# Problems at a Protein Interface: Small Binder Against a COR Domain-Containing Protein

The surface covered here is a mostly greasy patch of helix and loop, with acidic and basic side chains around its edge. It belongs to a COR domain-containing protein from the mussel Mytilus edulis, and the sequence shown may be only one domain of it. The binder is a small helical protein of 80 residues. Every structure and every outcome below is computed, inferred from modelled complexes and not measured at the bench.

Target sequence: MPTKFVPLELQLAKKVEDKQNIVTIDELKHMNNQNEIMALDNDELKLFLKVNHALGKLIFFDEAGLRDKVIIDPVFLIDVLRSIVTEEQFWPHNLLQIFKALKESGKLLKKELYEIWKQECFQMILEHKEYMVEMLVHLDIICRQKDDEWIRLFHNTMYDQYQTRRQLTYAV

Starting binder sequence: RRRRRRLRRLLFAALSAGDPDRVTSLLAALFSSSSSDYFAQALAEVLLRLYLRFRRNPRLPKAIEDFARRFGRFLRRRRR

Predicted complex (target, then binder):
């Protein structure tokens, strides 16, 4: 790990400590520029992201819909998963129909997912809702339906992928 | 239950050792009360995919174990 990376790494650790788990590339550049003599140039910043991603310290994908933001604590994805995988006794009363339909069909509309994320404990996710959907698709956690404005999530991912995966043998 | 706690300890050890076959088996056991629970099976697969992609993060094994513990603890409280 290059010594020049340490100031930005410490700034990111502080952000995680303060419960900010996602930063934009613009925020990252601003934080980097505060380090004056240790500030990374653009090529060094790209290497910083690549190295820290490979080490499991952050998540960055240079792809459409994903390249403008960084998850600076990958453990945060477990919290995102918890938002959609919730036991029946913890379903909020105003969301009962959404969770019931999800449990029965494996199906969830994008708008329904956003309603789940409106709970106060998921505001970091809600702030970045479109990025988070893109990330969950990229990680094969959810699958898009055909409707671009109205994406049905989980229906084919949870039940259809389970049946299909028996044929594919997911060892790794 | 004592069995669930033992399974969670084994899961943490398997996650830390990087043994994906054992992780898969333990996740399936922890999230399924029966082998016919498609939701538990799908969840185990998702957690395995997250583990495999990000297993170099030293905090990920504990986070997955904590997820499994809260799930089991909530089930017990409801039944009591």
């Amino acid at each position: 790990m290059p010594t020049k990376f340490v100031p930005l790494e410490l700034q990111l650790a502080k952000k995680v400590e303060d419960k900010q788990n996602i930063v934009t590339i613009d925020e990252l550049k601003h934080m980097n520029n505060q380090n004056e003599i240790m500030a990374l140039d653009n090529d060094e910043l790209k290497l910083f992201l690549k190295v820290n991603h490979a080490l499991g310290k952050l998540i960055f994908f240079d792809e459409a819909g994903l390249r403008d933001k960084v998850i600076i604590d990958p453990v945060f994805l477990i919290d995102v998963l918890r938002s959609i995988v919730t036991e029946e006794q913890f379903w909020p009363h105003n969301l009962l129909q959404i969770f019931k339909a999800l449990k029965e069909s494996g199906k969830l509309l994008k708008k329904e997912l956003y309603e789940i994320w409106k709970q106060e404990c998921f505001q970091m996710i809600l702030e970045h809702k479109e990025y988070m959907v893109e990330m969950l698709v990229h990680l094969d956690i959810i699958c898009r339906q055909k409707d671009d404005e109205w994406i049905r999530l989980f229906h084919n991912t949870m039940y259809d992928q389970y049946q299909t995966r028996r044929q594919l043998t997911y060892a790794v | 239950r004592r069995r669930r706690r033992r399974l969670r300890r084994l899961l943490f050890a398997a996650l830390s050792a990087g043994d994906p076959d054992r992780v898969t088996s333990l996740l399936a056991a922890l999230f399924s009360s029966s082998s016919s629970d498609y939701f538990a099976q799908a969840l185990a697969e998702v957690l395995l995919r997250l583990y495999l992609r990000f297993r170099r993060n030293p905090r990920l094994p504990k986070a997955i174990e904590d997820f499994a513990r809260r799930f089991g603890r909530f089930l017990r409280r409801r039944r009591r």

In the starting model, the binder's third and fourth helices, and the loop between them, do the work. Phe39, Leu43, Val46, Leu47 and Leu50 on helix 3 meet target residues Leu81, Val85 and Ile141. Phe67 on helix 4 covers Ile78, Arg82 and Val85. Around this core, binder Arg49 pairs with target Asp140, and binder Arg59 with target Asp73. Each step below changes the best design so far.

1. Imagine a version of this binder that differs from the best design so far only by Arg53Ala, Arg56Gln and Phe71Leu. Arg53, on helix 3, lies against target Leu139. Arg56, in the loop, only grazes Ala54, Leu55 and Gly56. Phe71, on helix 4, rests on Glu87. How would its affinity for the target compare?

Prediction: Much lower affinity than the reference, so the starting design stays the best so far. The model settles on no reliable placement, so no new contacts can be read. Alanine is far shorter than arginine and probably gives up the Leu139 contact, but the three changes cannot be separated.

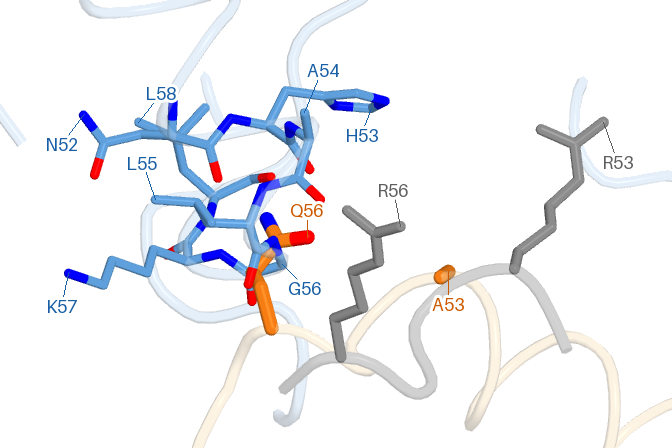
Close-up of Arg53Ala and Arg56Gln, the variant laid onto the earlier design's pose, with target residues 52 to 58; the old side chain is gray, the new one orange and the target's residues blue. The close-ups each come from a single predicted structure, whose polar contacts are dashed; only those that persist from model to model count as bonds in the text.

2. Describe the binding consequence of the Gln41Leu, Phe54Ile, Phe67Ala and Leu75Val variant. Gln41 touches target Tyr162. Phe54, in the loop, sits among Ile59, Leu77 and Leu139. Phe67 covers Ile78, Arg82 and Val85, while Leu75 only brushes Glu87.

Prediction: Decline, and a large one, in expected affinity; the best design so far is unchanged. Again the model offers no trustworthy arrangement. One likely contributor is Phe67Ala, since alanine is much too small to cover what phenylalanine covers.

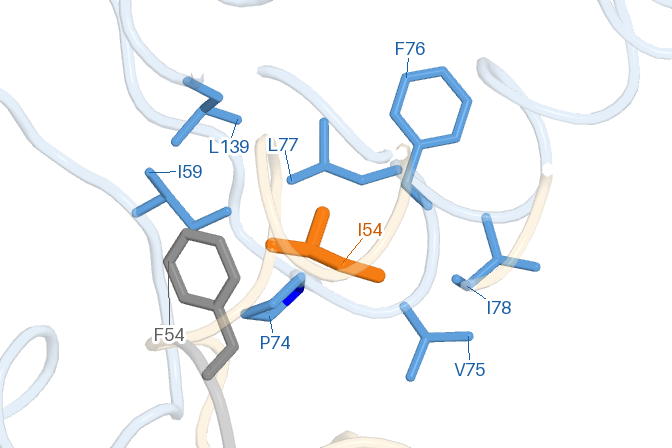
Close-up of Phe54Ile, the variant laid onto the earlier design's pose, with target residues Ile59, Pro74, Val75, Phe76, Leu77, Ile78 and Leu139.

3. I'd be very thankful if you could tell me whether the Asp21Ile, Arg53Leu, Arg56Leu and Ile64Phe variant loses or gains affinity relative to the best design so far. Asp21 lies in a loop away from the target. Arg53 still rests on Leu139, Arg56 grazes the Ala54 to Gly56 stretch, and Ile64, on helix 4, just reaches Ile78.

Prediction: It loses affinity, plainly though not drastically, and the best design so far stays in place. The placement is too uncertain to list new contacts, and nothing in the old ones shows which change is to blame.

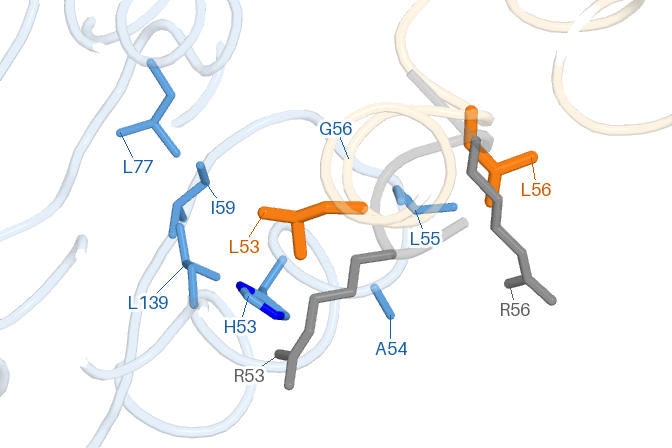
Close-up of Arg53Leu and Arg56Leu, with target residues His53, Ala54, Leu55, Gly56, Ile59, Leu77 and Leu139.

4. I'd be much obliged if you could tell me whether Tyr38Pro, Phe54Tyr and Arg56Ala together improve the affinity of this binder for the target. Tyr38, at the start of helix 3, touches target Tyr159 and Tyr162. Phe54 sits among Ile59, Leu77 and Leu139, and Arg56 makes only slight contact.

Prediction: Yes, affinity improves, and all three changes are carried forward. The binder shifts on the target. Pro38 touches nothing steadily, Tyr54 now meets Gly56, Ile59 and Pro74, and Ala56 grazes Leu55. Arg49 exchanges its salt bridge with Asp140 for hydrogen bonds to the backbone of Leu139 and Asp140, while Asn57 loses its bond to Gly56. Tyrosine keeps an aromatic ring in the loop, which may help, but the gain belongs to the set.

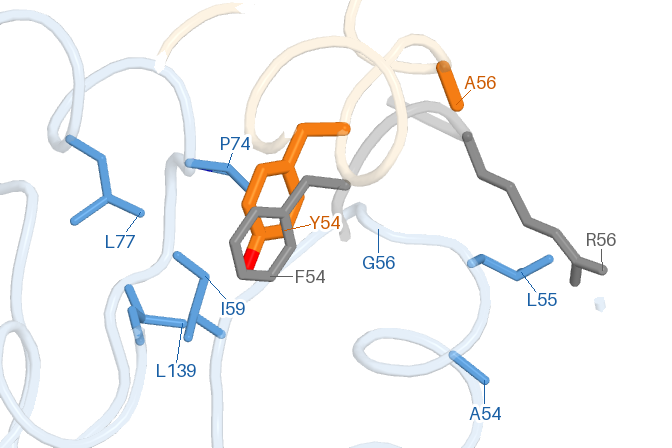
Close-up of Phe54Tyr and Arg56Ala, with target residues Ala54, Leu55, Gly56, Ile59, Pro74, Leu77 and Leu139.

5. Imagine a version that differs from the best design so far only by Ser33Ala, Leu48Met and Phe74Met. Ser33, on helix 2, and Leu48, on helix 3, have no steady contact with the target. Phe74, on helix 4, lies near Glu87, Glu88 and Lys103. How would its affinity compare?

Prediction: Much lower affinity than the reference; the best design so far stays. No dependable pose emerges. The contacts do not explain so large a fall, as two of the three positions do not touch the target.

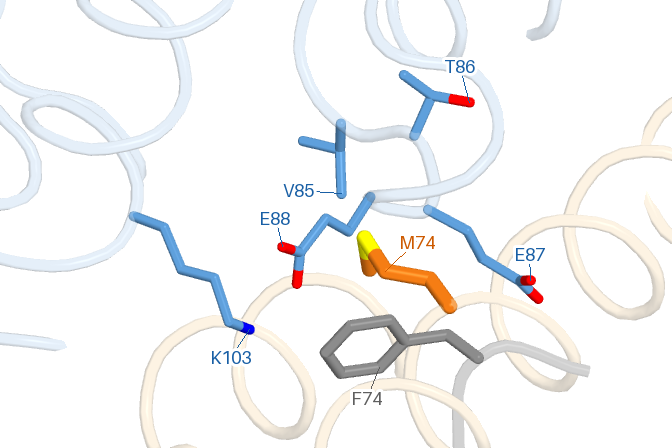
Close-up of Phe74Met, the variant laid onto the earlier design's pose, with target residues Val85, Thr86, Glu87, Glu88 and Lys103.

6. Describe the binding consequence of the Glu45Leu, Val46Leu and Ala63Ser variant. Glu45 skims target Thr157. Val46 nestles against Leu81, Ile141 and Phe154, and Ala63, on helix 4, touches Ile78.

Prediction: Decline, again large by the model's reckoning, with the best design so far kept. The new contacts cannot be read. Serine's polar group is perhaps a poor neighbor for greasy Ile78, though the other two changes may matter as much.

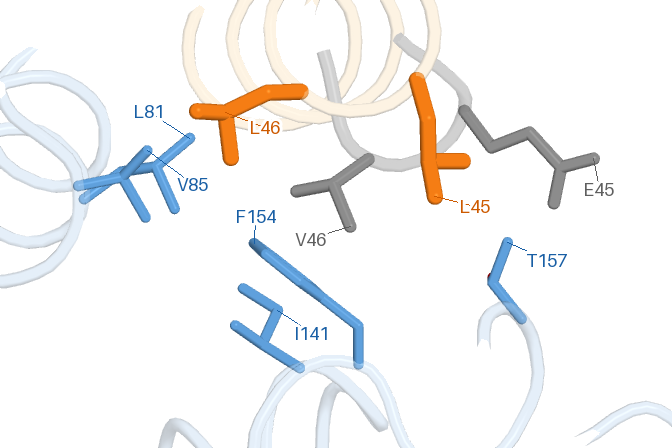
Close-up of Glu45Leu and Val46Leu, the variant laid onto the earlier design's pose, with target residues Leu81, Val85, Ile141, Phe154 and Thr157.

7. I'd be very thankful if you could tell me whether the Arg49Phe, Leu50Asp, Phe67Tyr and Arg70Val variant loses or gains affinity relative to the best design so far. Arg49 bonds to the backbone of Leu139 and Asp140. Leu50 brushes Leu77, Ile78 and Leu81. Phe67 covers Ile78, Leu81, Arg82 and Val85. Arg70 touches Phe90 but sits close to Arg82, a like charge.

Prediction: It loses affinity, by a wide margin, and the best design so far stands. No firm pose is found. Leu50Asp probably hurts, because it turns a negative charge toward three greasy residues.

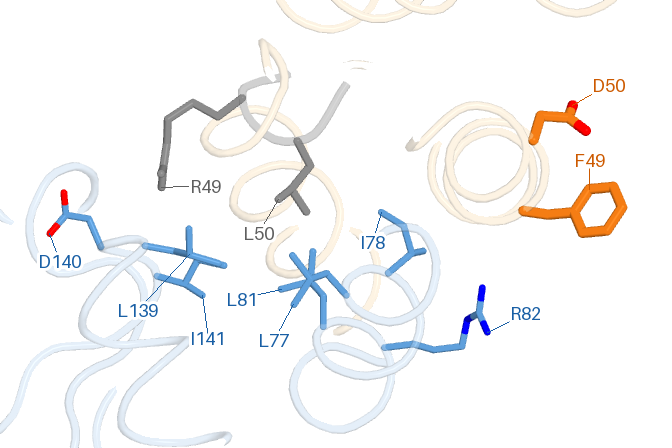
Close-up of Arg49Phe and Leu50Asp, the variant laid onto the earlier design's pose, with target residues Leu77, Ile78, Leu81, Arg82, Leu139, Asp140 and Ile141.

8. I'd be much obliged if you could tell me whether Phe39Thr, Glu45Ala, Ala63Thr and Phe71Ala together improve the affinity of this binder for the target. Phe39, on helix 3, meets Val85, Leu153, Phe154 and Met158. Glu45 skims Thr157, Ala63 touches Ile78, and Phe71 lies on Val85.

Prediction: No, affinity drops a long way, and the best design so far remains. The model cannot place this variant with assurance. Two large aromatic side chains give way to small ones, which likely leaves greasy target surface uncovered.

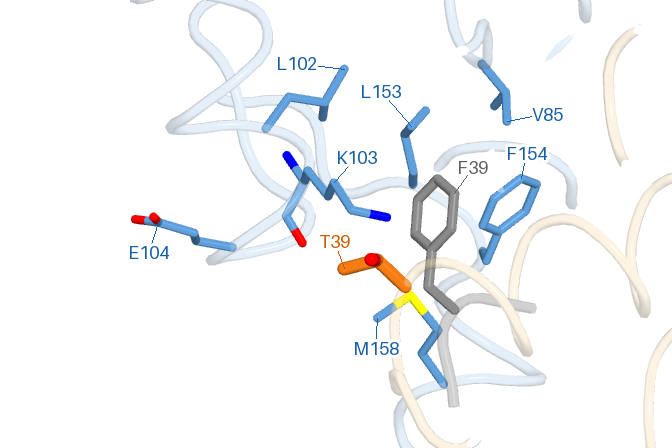
Close-up of Phe39Thr, the variant laid onto the earlier design's pose, with target residues Val85, Leu102, Lys103, Glu104, Leu153, Phe154 and Met158.

9. Imagine a version that differs from the best design so far only by Asp37Arg, Pro38Gly and Phe71Tyr. Neither Asp37 nor Pro38 has steady contact with the target, and Phe71 lies on Val85. How would its affinity compare?

Prediction: Comparable affinity, roughly unchanged, so these changes are not carried forward. Positions 37 and 38 still touch nothing steadily, and Tyr71 still rests on Val85. The pose shifts: the backbones of Asp66 and Arg70 gain hydrogen bonds to Arg82, while Ala63 loses Ile78 and Phe74 loses Glu87 and Lys103. These gains and losses may roughly cancel.

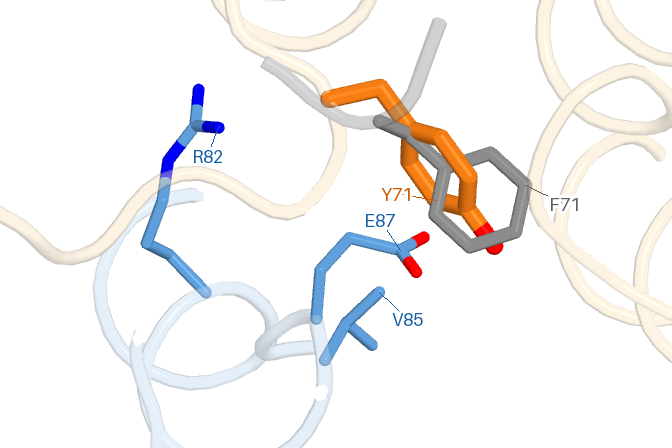
Close-up of Phe71Tyr, with target residues Arg82, Val85 and Glu87.

10. Describe the binding consequence of the Arg53His, Asn57Ser and Arg73Leu variant. Arg53 now only grazes target Gly56. Asn57, in the loop, hydrogen-bonds to Asp73, and Arg73, on helix 4, skims Glu87 and Gln89.

Prediction: Decline, a steep one in modelled affinity; the best design so far stays. No convincing pose is available. Serine is shorter than asparagine and may not reach Asp73, but the changes came together.

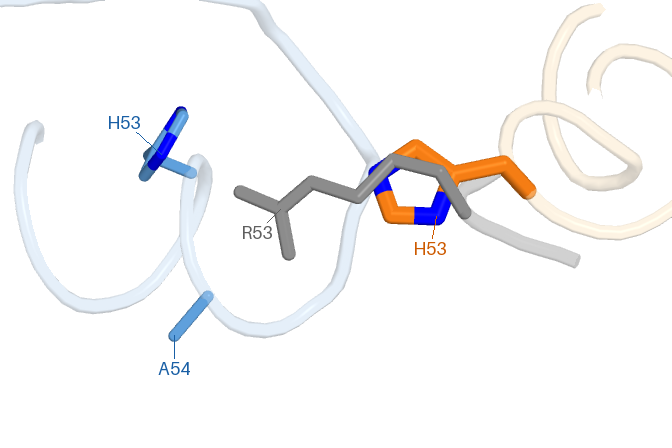
Close-up of Arg53His, the variant laid onto the earlier design's pose, with target residues His53 and Ala54.

11. I'd be very thankful if you could tell me whether the Glu45Ala, Phe67Met and Arg69Asn variant loses or gains affinity relative to the best design so far. Glu45 skims Thr157, Phe67 covers Ile78, Leu81, Arg82 and Val85, and Arg69 has no steady contact.

Prediction: It loses affinity, plainly, and the best design so far is kept. Here the pose is readable. Met67 touches the same four residues as Phe67 did, Ala45 reaches Tyr162, Asn69 touches nothing steadily, and Arg49 loses its bond to the backbone of Asp140. The contacts barely account for the drop; the loss of an aromatic ring at position 67 is one possibility.

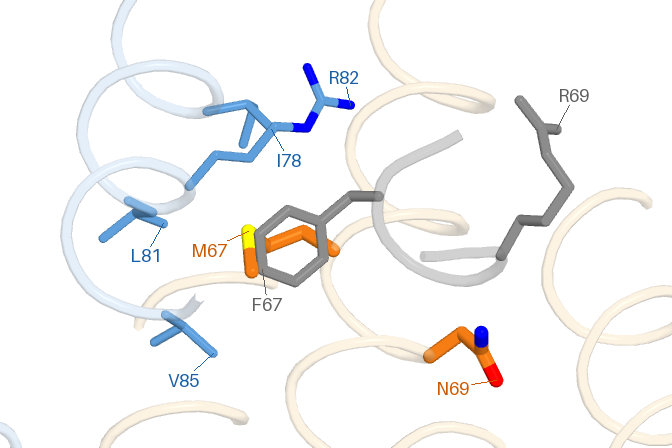
Close-up of Phe67Met and Arg69Asn, with target residues Ile78, Leu81, Arg82 and Val85.

12. I'd be much obliged if you could tell me whether Leu10Phe, Glu45Phe, Arg70Glu and Phe74Met together improve the affinity of this binder for the target. Leu10, on helix 1, is away from the target, and Glu45 skims Thr157. Arg70 touches Phe90 but crowds the like charge of Arg82. Phe74 meets Glu87, Glu88 and Lys103.

Prediction: Yes, affinity improves, and all four changes are carried forward. Glu70 forms a salt bridge with Arg82, Met74 touches Val85, Thr86 and Glu87, and binder Arg77 pairs with Glu87. Phe10 and Phe45 have no steady contact, and Val46 loses Leu81. Replacing a repulsion with an attraction at Arg82 is the likeliest help, though no variant tests it alone.

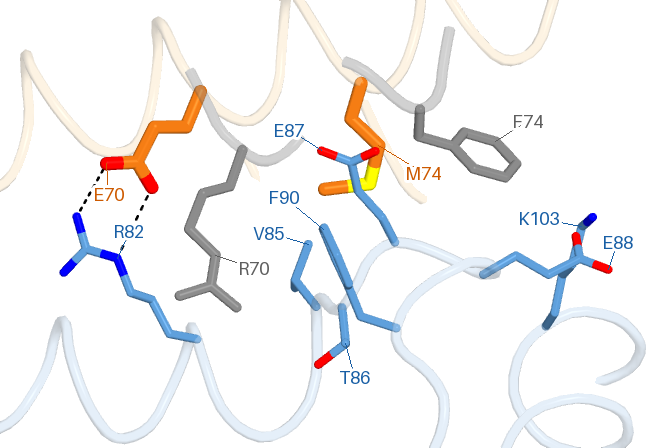
Close-up of Arg70Glu and Phe74Met, with target residues Arg82, Val85, Thr86, Glu87, Glu88, Phe90 and Lys103.

13. Imagine a version that differs from the best design so far only by Ser36Gly, Ala42Gly and Leu48Met. Ser36, in a loop, and Leu48 do not steadily touch the target, while Ala42, on helix 3, lies against Phe154. How would its affinity compare?

Prediction: Higher affinity than the reference, and the three changes are carried forward. Gly42 only grazes Phe154, Gly36 and Met48 stay out of contact, and Arg49 gains contact with Asp140. That gain may contribute, but the contacts explain the improvement only in part.

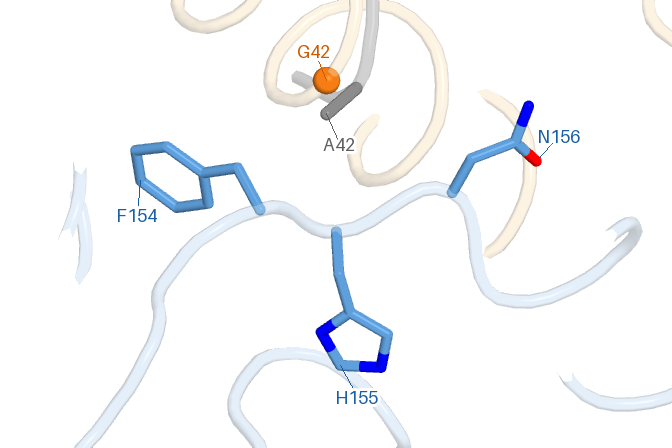
Close-up of Ala42Gly, with target residues Phe154, His155 and Asn156.

14. Describe the binding consequence of the Phe39Leu, Ile64Trp and Phe67His variant. Phe39 meets Val85 and Phe154, Ile64 touches Ile78, and Phe67 covers Ile78, Leu81, Arg82 and Val85.

Prediction: Decline, and a large one, in computed affinity; the best design so far stays. The pose is too unsure to read. Histidine is more polar than phenylalanine, so it probably suits this greasy patch less well.

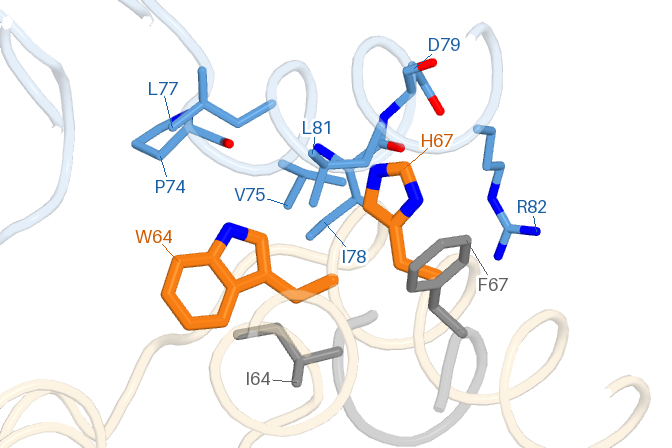
Close-up of Ile64Trp and Phe67His, the variant laid onto the earlier design's pose, with target residues Pro74, Val75, Leu77, Ile78, Asp79, Leu81 and Arg82.

15. I'd be very thankful if you could tell me whether the Leu43Glu, Val46Glu, Arg49Ile and Ala56Met variant loses or gains affinity relative to the best design so far. Leu43 meets Val85 and Phe154, and Val46 meets Ile141 and Phe154. Arg49 forms a salt bridge with Asp140 and bonds to the backbone of Leu139 and Asp140. Ala56 grazes Leu55.

Prediction: It loses affinity, heavily, and the best design so far holds. No secure pose results. Two glutamates would set negative charge against greasy residues, a probable cause, and isoleucine cannot replace arginine's salt bridge.

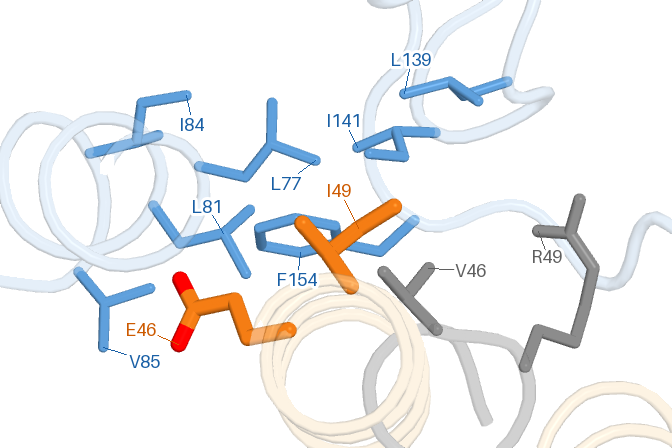
Close-up of Val46Glu and Arg49Ile, the variant laid onto the earlier design's pose, with target residues Leu77, Leu81, Ile84, Val85, Leu139, Ile141 and Phe154.

16. I'd be much obliged if you could tell me whether Ala44Ile, Phe45Asp and Leu50Ile together improve the affinity of this binder for the target. Ala44 has no steady contact. Phe45 now lies on Asn156 and Met158, and Leu50 on Ile141.

Prediction: No, affinity drops sharply, and the best design so far is unchanged. The model gives no settled pose. Aspartate is small and charged, so it likely loses phenylalanine's greasy contact with Met158.

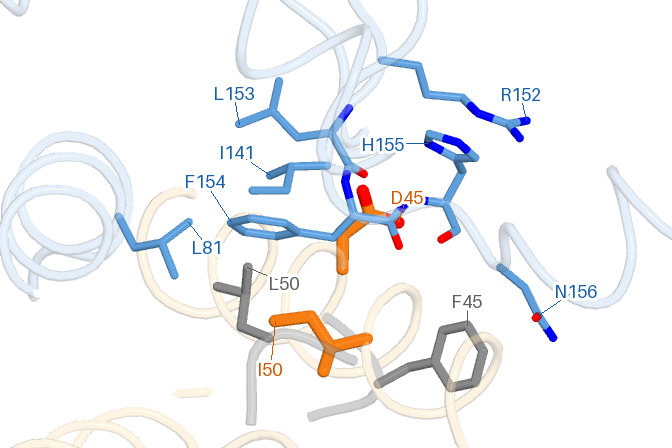
Close-up of Phe45Asp and Leu50Ile, the variant laid onto the earlier design's pose, with target residues Leu81, Ile141, Arg152, Leu153, Phe154, His155 and Asn156.

17. Imagine a version that differs from the best design so far only by Arg5Met, Ala13Lys, Gly42Pro and Phe67Leu. Arg5 and Ala13, on helix 1, are away from the target. Gly42 grazes Phe154, and Phe67 covers Ile78, Leu81, Arg82 and Val85. How would its affinity compare?

Prediction: Much lower affinity than the reference, so the best design so far stays. No reliable contacts can be listed. Proline tends to disrupt a helix, so Gly42Pro may disturb helix 3, although Phe67Leu could also contribute.

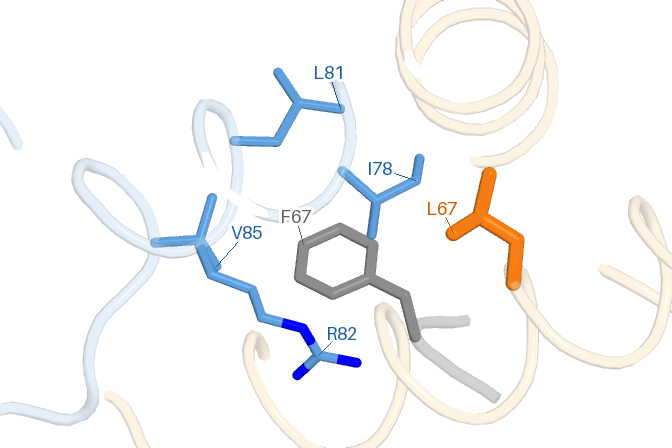
Close-up of Phe67Leu, the variant laid onto the earlier design's pose, with target residues Ile78, Leu81, Arg82 and Val85.

The best design overall is therefore the one reached at step 13, which combines the changes of steps 4, 12 and 13. Its predicted affinity is far above that of the starting design.

Final binder sequence: RRRRRRLRRFLFAALSAGDPDRVTSLLAALFSSSSGDPFAQGLAFVLMRLYLRYRANPRLPKAIEDFAREFGRMLRRRRR

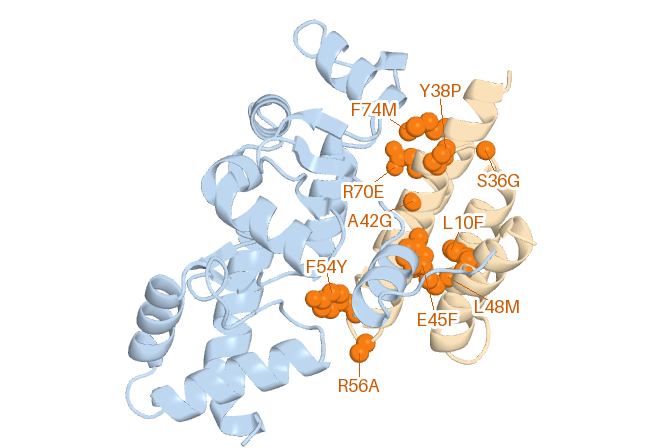
The whole final complex, with the target pale blue, the binder pale orange, and the side chains that differ from the start shown as orange spheres.

What does this target want from a binder? The predictions favor a greasy core on helices 3 and 4. Phe39, Leu43, Val46 and Leu50 face target residues Val85, Ile141 and Phe154, while Phe67 covers Ile78, Leu81, Arg82 and Val85. Every set that altered one of these five positions fell, including sets with alanine, tyrosine, methionine, histidine or leucine at 67. None was tested alone, so the case for each residue is suggestive, not settled.

Around that core, charges should be matched. Arg49 suits Asp140, Arg59 suits Asp73, Glu70 suits Arg82 and Arg77 suits Glu87. In the loop, an aromatic side chain at 54 and a small one at 56 appear in the improved set. Position 71 seems to accept phenylalanine or tyrosine, whereas sets with leucine or alanine there fell. Met74 appears in both a losing set and a winning one, so its effect depends on its companions or is small.

What the predictions advise against is acidic side chains facing the greasy patch, small or polar replacements for its large residues, like charges beside Arg82, and proline within helix 3 at position 42.